Single substitutions in a nanobody against an Emalynvirus helix-turn-helix protein

An arginine near the end of a helix lends its long, positively charged side chain to the site considered here, a surface of helices and loops on the helix-turn-helix DNA binding domain protein of Emalynvirus. The binder is a nanobody of 115 residues. None of the designs has been made or assayed, and all structures and effects on binding are computed.

Target sequence: MEERTRAHTILREAFSATPHDISAYDLYDLVVNRRGISETTYRKAKKDMCLKSYRVGKKWYIKNPEKNIVTSLEDDIEKALIPLARGVEWEDFLSATKIALKRVRAL

Starting nanobody: QVQLVESGGGLVQAGGSLRLSCAASGFTSSSSHKAWYRQAPGKEREWVAAILGSEGSTKYADSVKGRFTISRDNAKNTVYLQMNSLKPEDTAVYYCYVVDSGSYWGQGTQVTVSA

In silico complex, binder last:
């Protein structure tokens, strides 16, 4: 499993401990320091998930993403995609997936 | 890998107190996020409290604020939930949840609060 996909999973796990926002330090510490995701991949994964940051006093926080029906559908899709993505470069898999989605929508 | 063992549940009268414990095997990280969830019969599992990361920030559901206190002992790899002023609506199976090297659930411990 590619590091970027692993990072998305770890980010969802981190926010599953609370519906509240998590400090930027605690999120970084778990994902980068504890789980070993590179800083570059961490930054990209936060952008992929559209995570928003804000400041209260001197501390930065990451807003807990919404996790309702969309999150459940995402889990089902991810489970289906994992076996298809094995052994494929991420950019190639992404390109093929975009094409397939356009075809599905046209049905 | 990581196993969570919960204890401290039981039957108590309304207004009483209980202290739940969740001991983790193999935990050494202060970076972990630890939480308590509960599930009453016929209801969705609901979040109760969390203690987050090395800063140890605590968060509580509105329904338990001022009555419940989450704490931890990192040397013992244990998280606690002190539950005071218990109400019948606190009756549920309480689950320990830990995010560290992965995400792990405990087996649950029953808390029953009689009127």
């Amino acid at each position: 499993m590619e590091e970027r996909t692993r990072a998305h999973t770890i980010l969802r796990e981190a926010f599953s401990a609370t519906p509240h926002d998590i400090s930027a330090y605690d999120l970084y510490d778990l994902v980068v320091n504890r789980r070993g995701i590179s800083e570059t991949t961490y930054r990209k994964a936060k952008k992929d998930m559209c995570l928003k940051s804000y400041r209260v006093g001197k501390k930065w926080y990451i807003k807990n993403p919404e996790k309702n029906i969309v999150t459940s559908l995402e889990d089902d899709i991810e489970k289906a995609l994992i076996p298809l993505a094995r052994g494929v470069e991420w950019e190639d898999f992404l390109s093929a997936t975009k094409i397939a989605l356009k075809r599905v929508r046209a049905l | 890998q990581v196993q969570l063992v919960e204890s401290g549940g039981g039957l108590v009268q309304a207004g009483g107190s209980l202290r739940l414990s969740c001991a983790a095997s193999g935990f050494t990280s202060s970076s972990s996020h630890k939480a308590w969830y509960r599930q009453a019969p016929g209801k969705e599992r609901e979040w109760v409290a969390a203690i987050l990361g090395s800063e140890g920030s605590t968060k509580y559901a509105d329904s338990v604020k001022g009555r419940f206190t989450i704490s931890r002992d990192n040397a013992k790899n244990t998280v606690y939930l002190q539950m005071n002023s218990l109400k019948p609506e606190d009756t549920a199976v309480y689950y320990c949840y830990v995010v560290d090297s992965g995400s792990y659930w405990g087996q649950g411990t029953q808390v029953t609060v009689s009127a």

Residues are numbered sequentially along each chain, not by an antibody convention. Each candidate carries one substitution and is compared with the incumbent, the best design up to that point, which is initially the starting nanobody.

1. Y97I, in CDR3, is predicted to impair binding. The binder's Tyr97 hydrogen bonds to target Ser16 and lies against Ser16 and Ala17, whereas isoleucine only grazes Ala17. Elsewhere, binder His33 loses its hold on target Ala14, and binder Ala35 parts from Ala17. New contacts from CDR1 to the target's Asp26 and Arg34 apparently do not make up for the missing ring and hydroxyl.

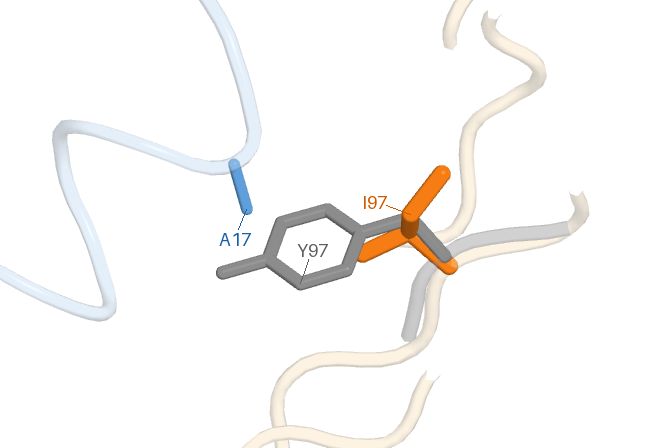
Y97I beside target Ala17, with the old binder laid onto the new pose; in the close-ups the old side chain is gray, the new one orange and target residues blue. Dashes in these pictures mark polar contacts in a single prediction; the text follows the consensus of the predictions, so the two can differ.

2. D100W, also in CDR3, gives a large predicted loss. In the incumbent, Asp100 forms a salt bridge with target Arg34 and a backbone hydrogen bond to target Arg35. The variant cannot be placed on the target with confidence, so its contacts are unknown. Tryptophan removes the complementary charge and adds considerable bulk, and either could be responsible.

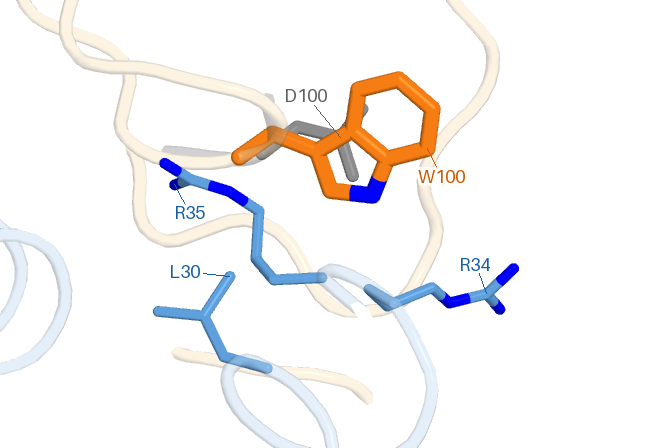
D100W with target Leu30, Arg34 and Arg35.

3. With S31L, in CDR1, the modelled interaction gets much weaker. The binder's Ser31 rests against target Asp29, and no reliable arrangement of the complex emerges for leucine. A larger, nonpolar side chain is plausibly a poor neighbor for a carboxylate, which it would screen from water without offering a hydrogen bond.

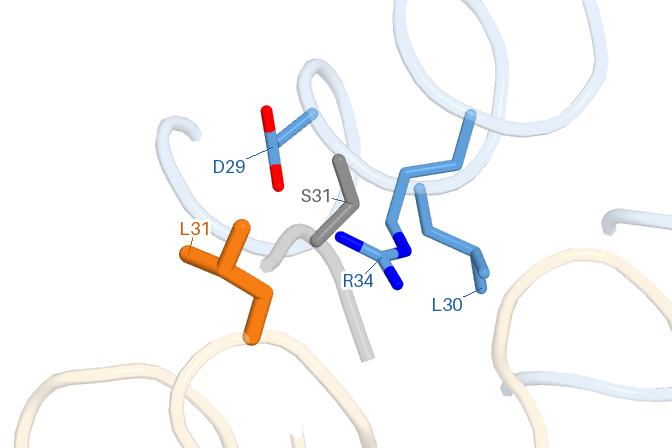
S31L with target Asp29, Leu30 and Arg34.

4. A35P, at the end of CDR1, sharply reduces predicted binding. The methyl group of binder Ala35 meets target Ala17, but the proline variant yields no dependable complex for comparison. Proline lacks an amide hydrogen and restricts the backbone, so it may distort the strand that supports this face of the nanobody.

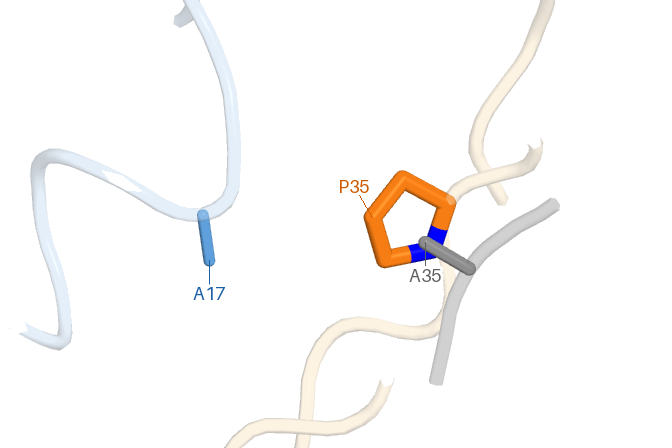
A35P with target Ala17.

5. E55S, in CDR2, is predicted to improve binding greatly. The binder's Glu55 hydrogen bonds to target Ser23, leans on Tyr25 and Asp26, and forms a salt bridge with the target's Lys59, but it also holds its negative charge close to that of Asp26. Serine instead hydrogen bonds to Asp26 through both side chain and backbone, and binder His33 gains contact with target Ala17. Replacing repulsion with hydrogen bonding appears to outweigh the lost salt bridge. This candidate becomes the incumbent.

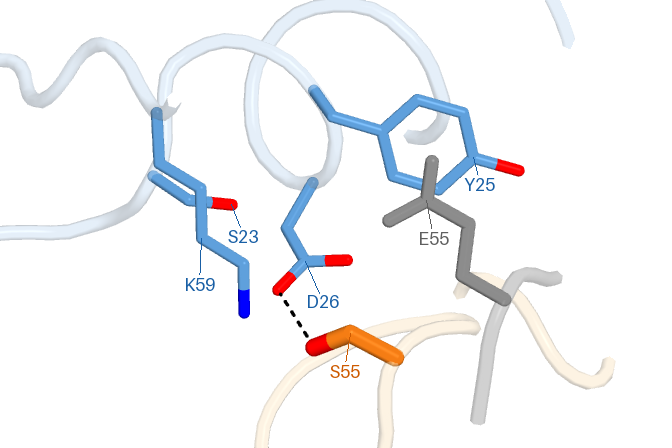
E55S with target Ser23, Tyr25, Asp26 and Lys59.

6. S54R, at the adjacent CDR2 position, brings a predicted gain. In the incumbent, Ser54 hydrogen bonds to target Asp29 and, through its backbone, to target Asp26. Arginine keeps the backbone bond, forms a salt bridge with Asp29 and lies along target Tyr25. A long, positively charged side chain seems well matched to this acidic stretch of helix. S54R is carried forward together with E55S.

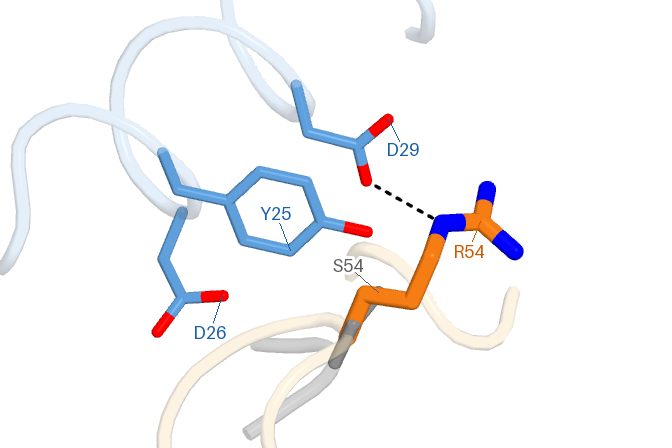
S54R with target Tyr25, Asp26 and Asp29.

7. With L52Y, in CDR2, predicted binding is greatly reduced. The binder's Leu52 sits against Thr18 in a target loop. Tyrosine trades that contact for one with target Ile22 and a hydrogen bond to the backbone of Asp21. Binder Tyr97 and Ser103 gain hydrogen bonds to target Glu13, but binder His33 loses its contacts with Ala14 and Ala17. The larger ring may make its new contacts at the cost of unseating His33.

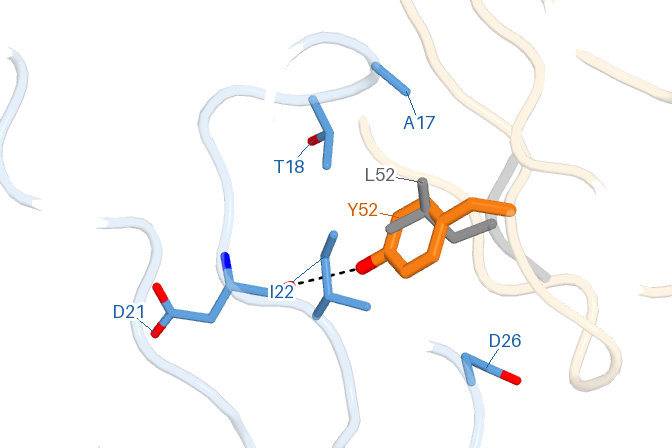
L52Y with target Ala17, Thr18, Asp21, Ile22 and Asp26.

8. D100G, in CDR3, makes the modelled interaction far weaker. Glycine preserves the backbone hydrogen bond to target Arg35 but cannot form the salt bridge with Arg34. Binder His33 also loses its hydrogen bond to target Ala14 and its contact with Ala17 while meeting Asp26, and binder Ser103 gains a hydrogen bond to Glu13. Since both glycine and tryptophan fare badly, the missing carboxylate is the likeliest common cause.

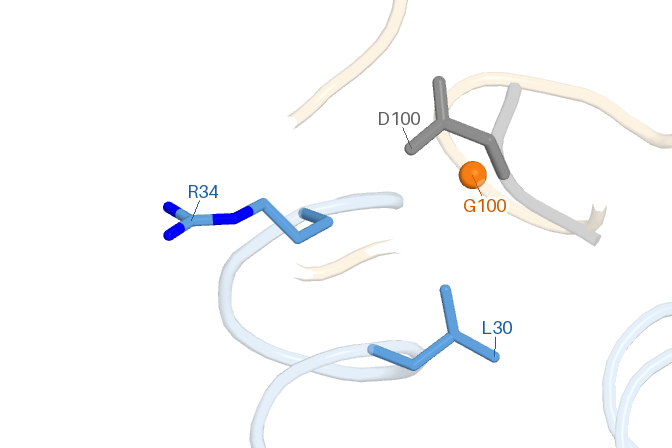
D100G with target Leu30 and Arg34.

9. H33V, in CDR1, results in a predicted loss. The binder's His33 fits among target Ala14, Ala17, Ile22 and Leu30 and hydrogen bonds to the backbone of Ala14. Of these, valine reaches only Ala17. Among smaller rearrangements, the hydrogen bond of binder Tyr97 moves from target Ser16 to the backbone of Glu13. Valine is probably too short to fill this largely nonpolar pocket.

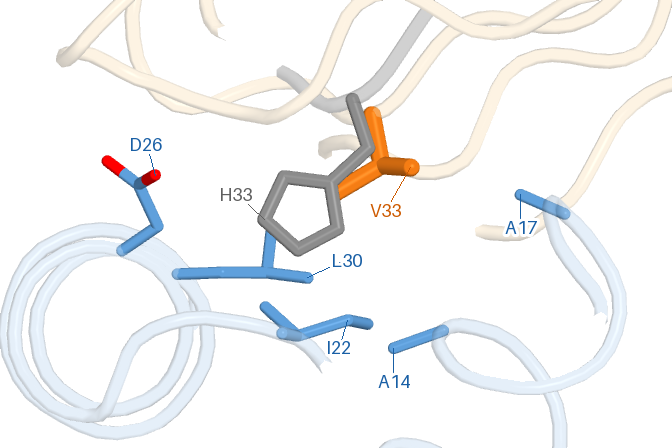
H33V with target Ala14, Ala17, Ile22, Asp26 and Leu30.

10. S31G, in CDR1, is predicted to impair binding severely. In the present incumbent, Ser31 hydrogen bonds to target Asp29 and touches Arg34, while glycine merely brushes Asp29 and Leu30. The hydrogen bonds from binder Ser29 to target Arg34 and from binder His33 to target Ala14 also disappear. Losing the hydroxyl, and perhaps loosening the loop, could account for the result.

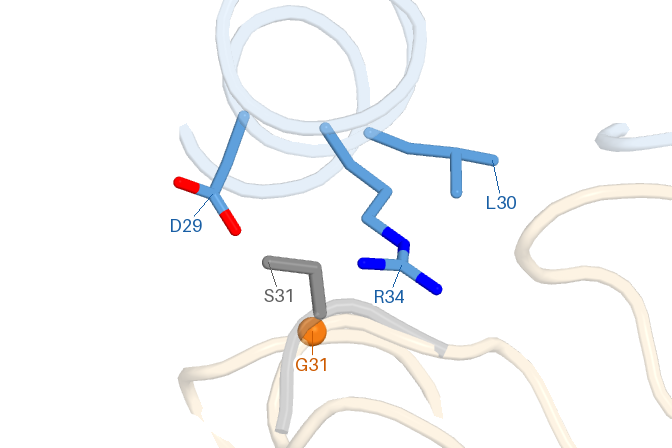
S31G with target Asp29, Leu30 and Arg34.

11. G53Q, in CDR2, leads to a large predicted loss. The binder's Gly53 makes only marginal contact with target Asp26, and the placement of the variant is uncertain, so contacts do not explain the outcome. There may be no room for a side chain here, or the loop may need a backbone conformation that glycine adopts most easily.

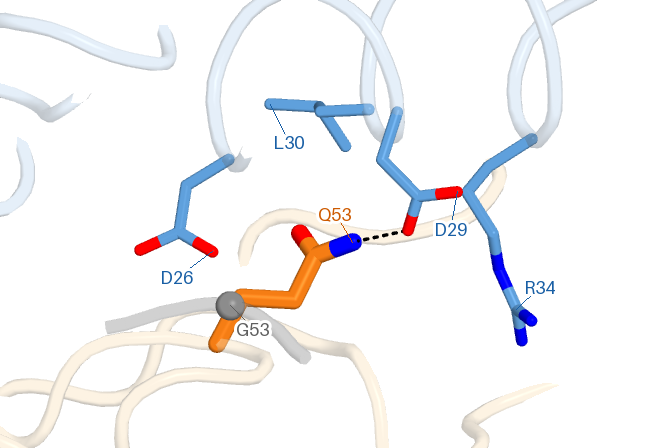
G53Q with target Asp26, Asp29, Leu30 and Arg34.

12. After Y97N, in CDR3, the modelled interaction is much weaker. Asparagine scarcely reaches target Ser16 and Ala17, which the tyrosine covers, and the hydrogen bond to Ser16 is gone. Binder His33 also loses contact with Ala17. Taken with Y97I, this suggests that neither a polar nor a nonpolar side chain suffices without the reach and broad surface of the ring.

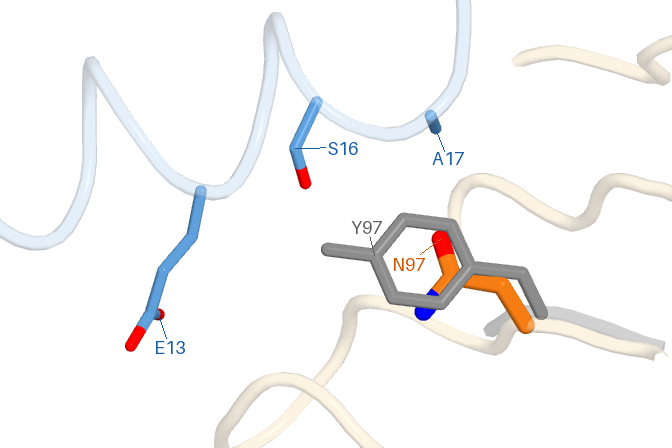
Y97N with target Glu13, Ser16 and Ala17.

13. S31P, in CDR1, strongly reduces predicted binding. Proline cannot donate the hydrogen bond that binder Ser31 makes to target Asp29, and it may reshape the loop beside target Arg34, although the modelled complex is too uncertain to show this. The results for leucine, glycine and proline together point to a preference for a small hydrogen bond donor.

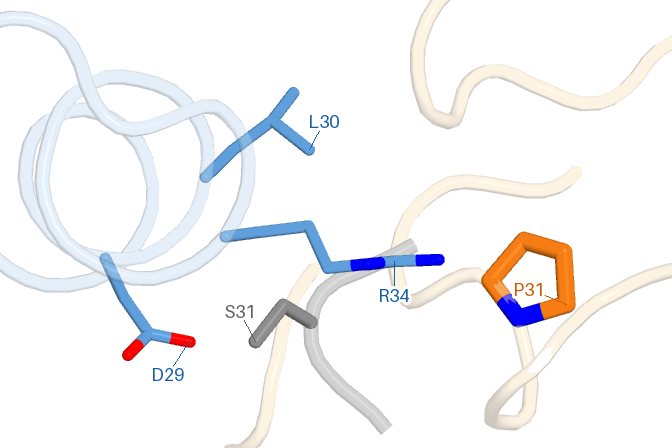
S31P with target Asp29, Leu30 and Arg34, the variant laid onto the earlier design's pose.

14. For L52G, in CDR2, the predicted loss is large. Glycine removes the side chain that rests on target Thr18, and the variant has no trustworthy position on the target. Because tyrosine also does poorly, the position seems to suit a nonpolar side chain of intermediate size.

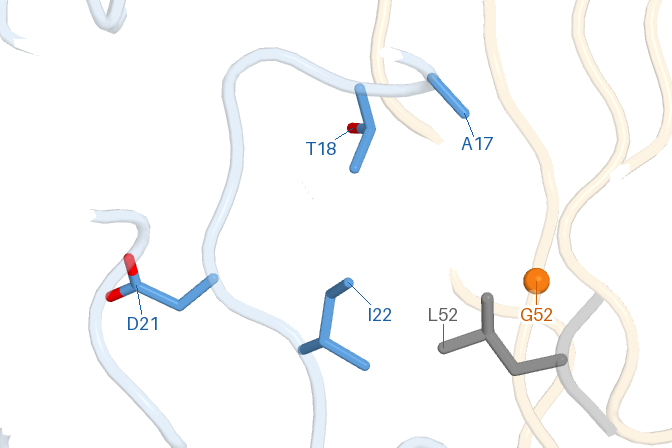
L52G with target Ala17, Thr18, Asp21 and Ile22.

15. G53L, in CDR2, is predicted to impair binding greatly. The incumbent's glycine just skims target Asp26, and the leucine variant gives no complex from which contacts can reliably be read. Leucine and glutamine differ in polarity yet share an outcome, which suggests a limit set by space or backbone geometry.

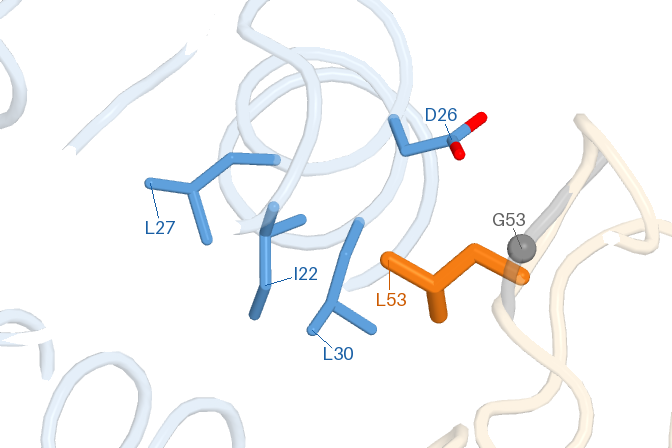
G53L with target Ile22, Asp26, Leu27 and Leu30.

16. With H33F, in CDR1, the modelled interaction gets stronger. Phenylalanine gives up the histidine's hydrogen bond to the backbone of target Ala14, but it stays against Ala14, Ala17, Ile22 and Leu30 and also reaches Asp26 and Leu27. Binder Val99 now meets Leu30, binder Ser103 hydrogen bonds to Glu13, and binder Tyr97 shifts its hydrogen bond from Ser16 to the Glu13 backbone. Read alongside H33V, this implies that filling the pocket matters more than the polar bond. The candidate replaces the incumbent.

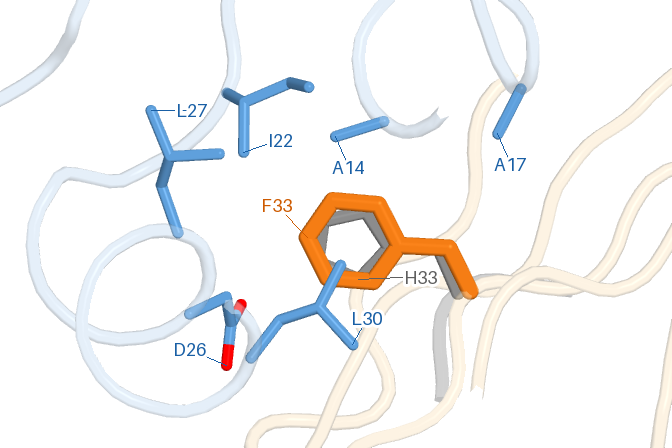
H33F with target Ala14, Ala17, Ile22, Asp26, Leu27 and Leu30.

The best design overall is candidate 16, which combines H33F, S54R and E55S. Its predicted binding is much improved over that of the starting nanobody, and its interface is modelled with confidence.

Final nanobody: QVQLVESGGGLVQAGGSLRLSCAASGFTSSSSFKAWYRQAPGKEREWVAAILGRSGSTKYADSVKGRFTISRDNAKNTVYLQMNSLKPEDTAVYYCYVVDSGSYWGQGTQVTVSA

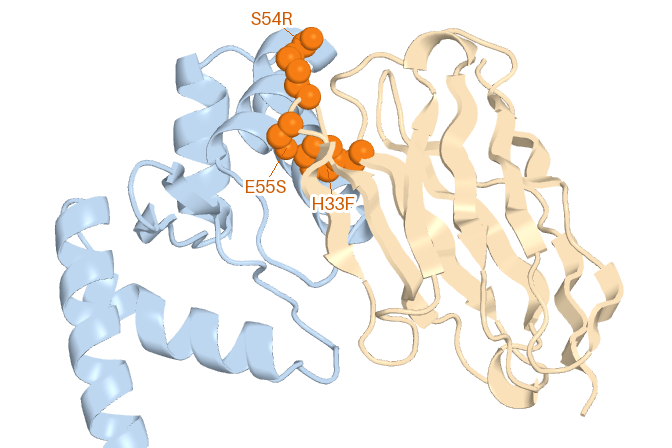
The whole final complex, with the target pale blue, the binder pale orange and the side chains that differ from the start shown as orange spheres.

For this target, the predictions favor a nonpolar aromatic ring at binder position 33, filling the pocket formed by target Ala14, Ala17, Ile22, Leu27 and Leu30. Opposite the target's acidic Asp26 and Asp29 they favor hydrogen bond donors and positive charge, supplied by binder Ser31, Ser55 and Arg54. Target Arg34 calls for an acidic partner, binder Asp100. The binder's Tyr97 is preferred over shorter side chains for covering target Ser16 and Ala17, and its medium-sized Leu52 suits target Thr18. Framework residues Tyr37 and Trp47 of the binder hydrogen bond to the target backbone in both the starting and final models, but no candidate tests their importance.

The predictions disfavor negative charge beside target Asp26, a smaller side chain at binder position 33 or 97, and removal of the hydroxyl at 31 or the carboxylate at 100. They also argue against a much larger or smaller residue at binder position 52, bulk in place of Gly53, and proline at 31 or 35.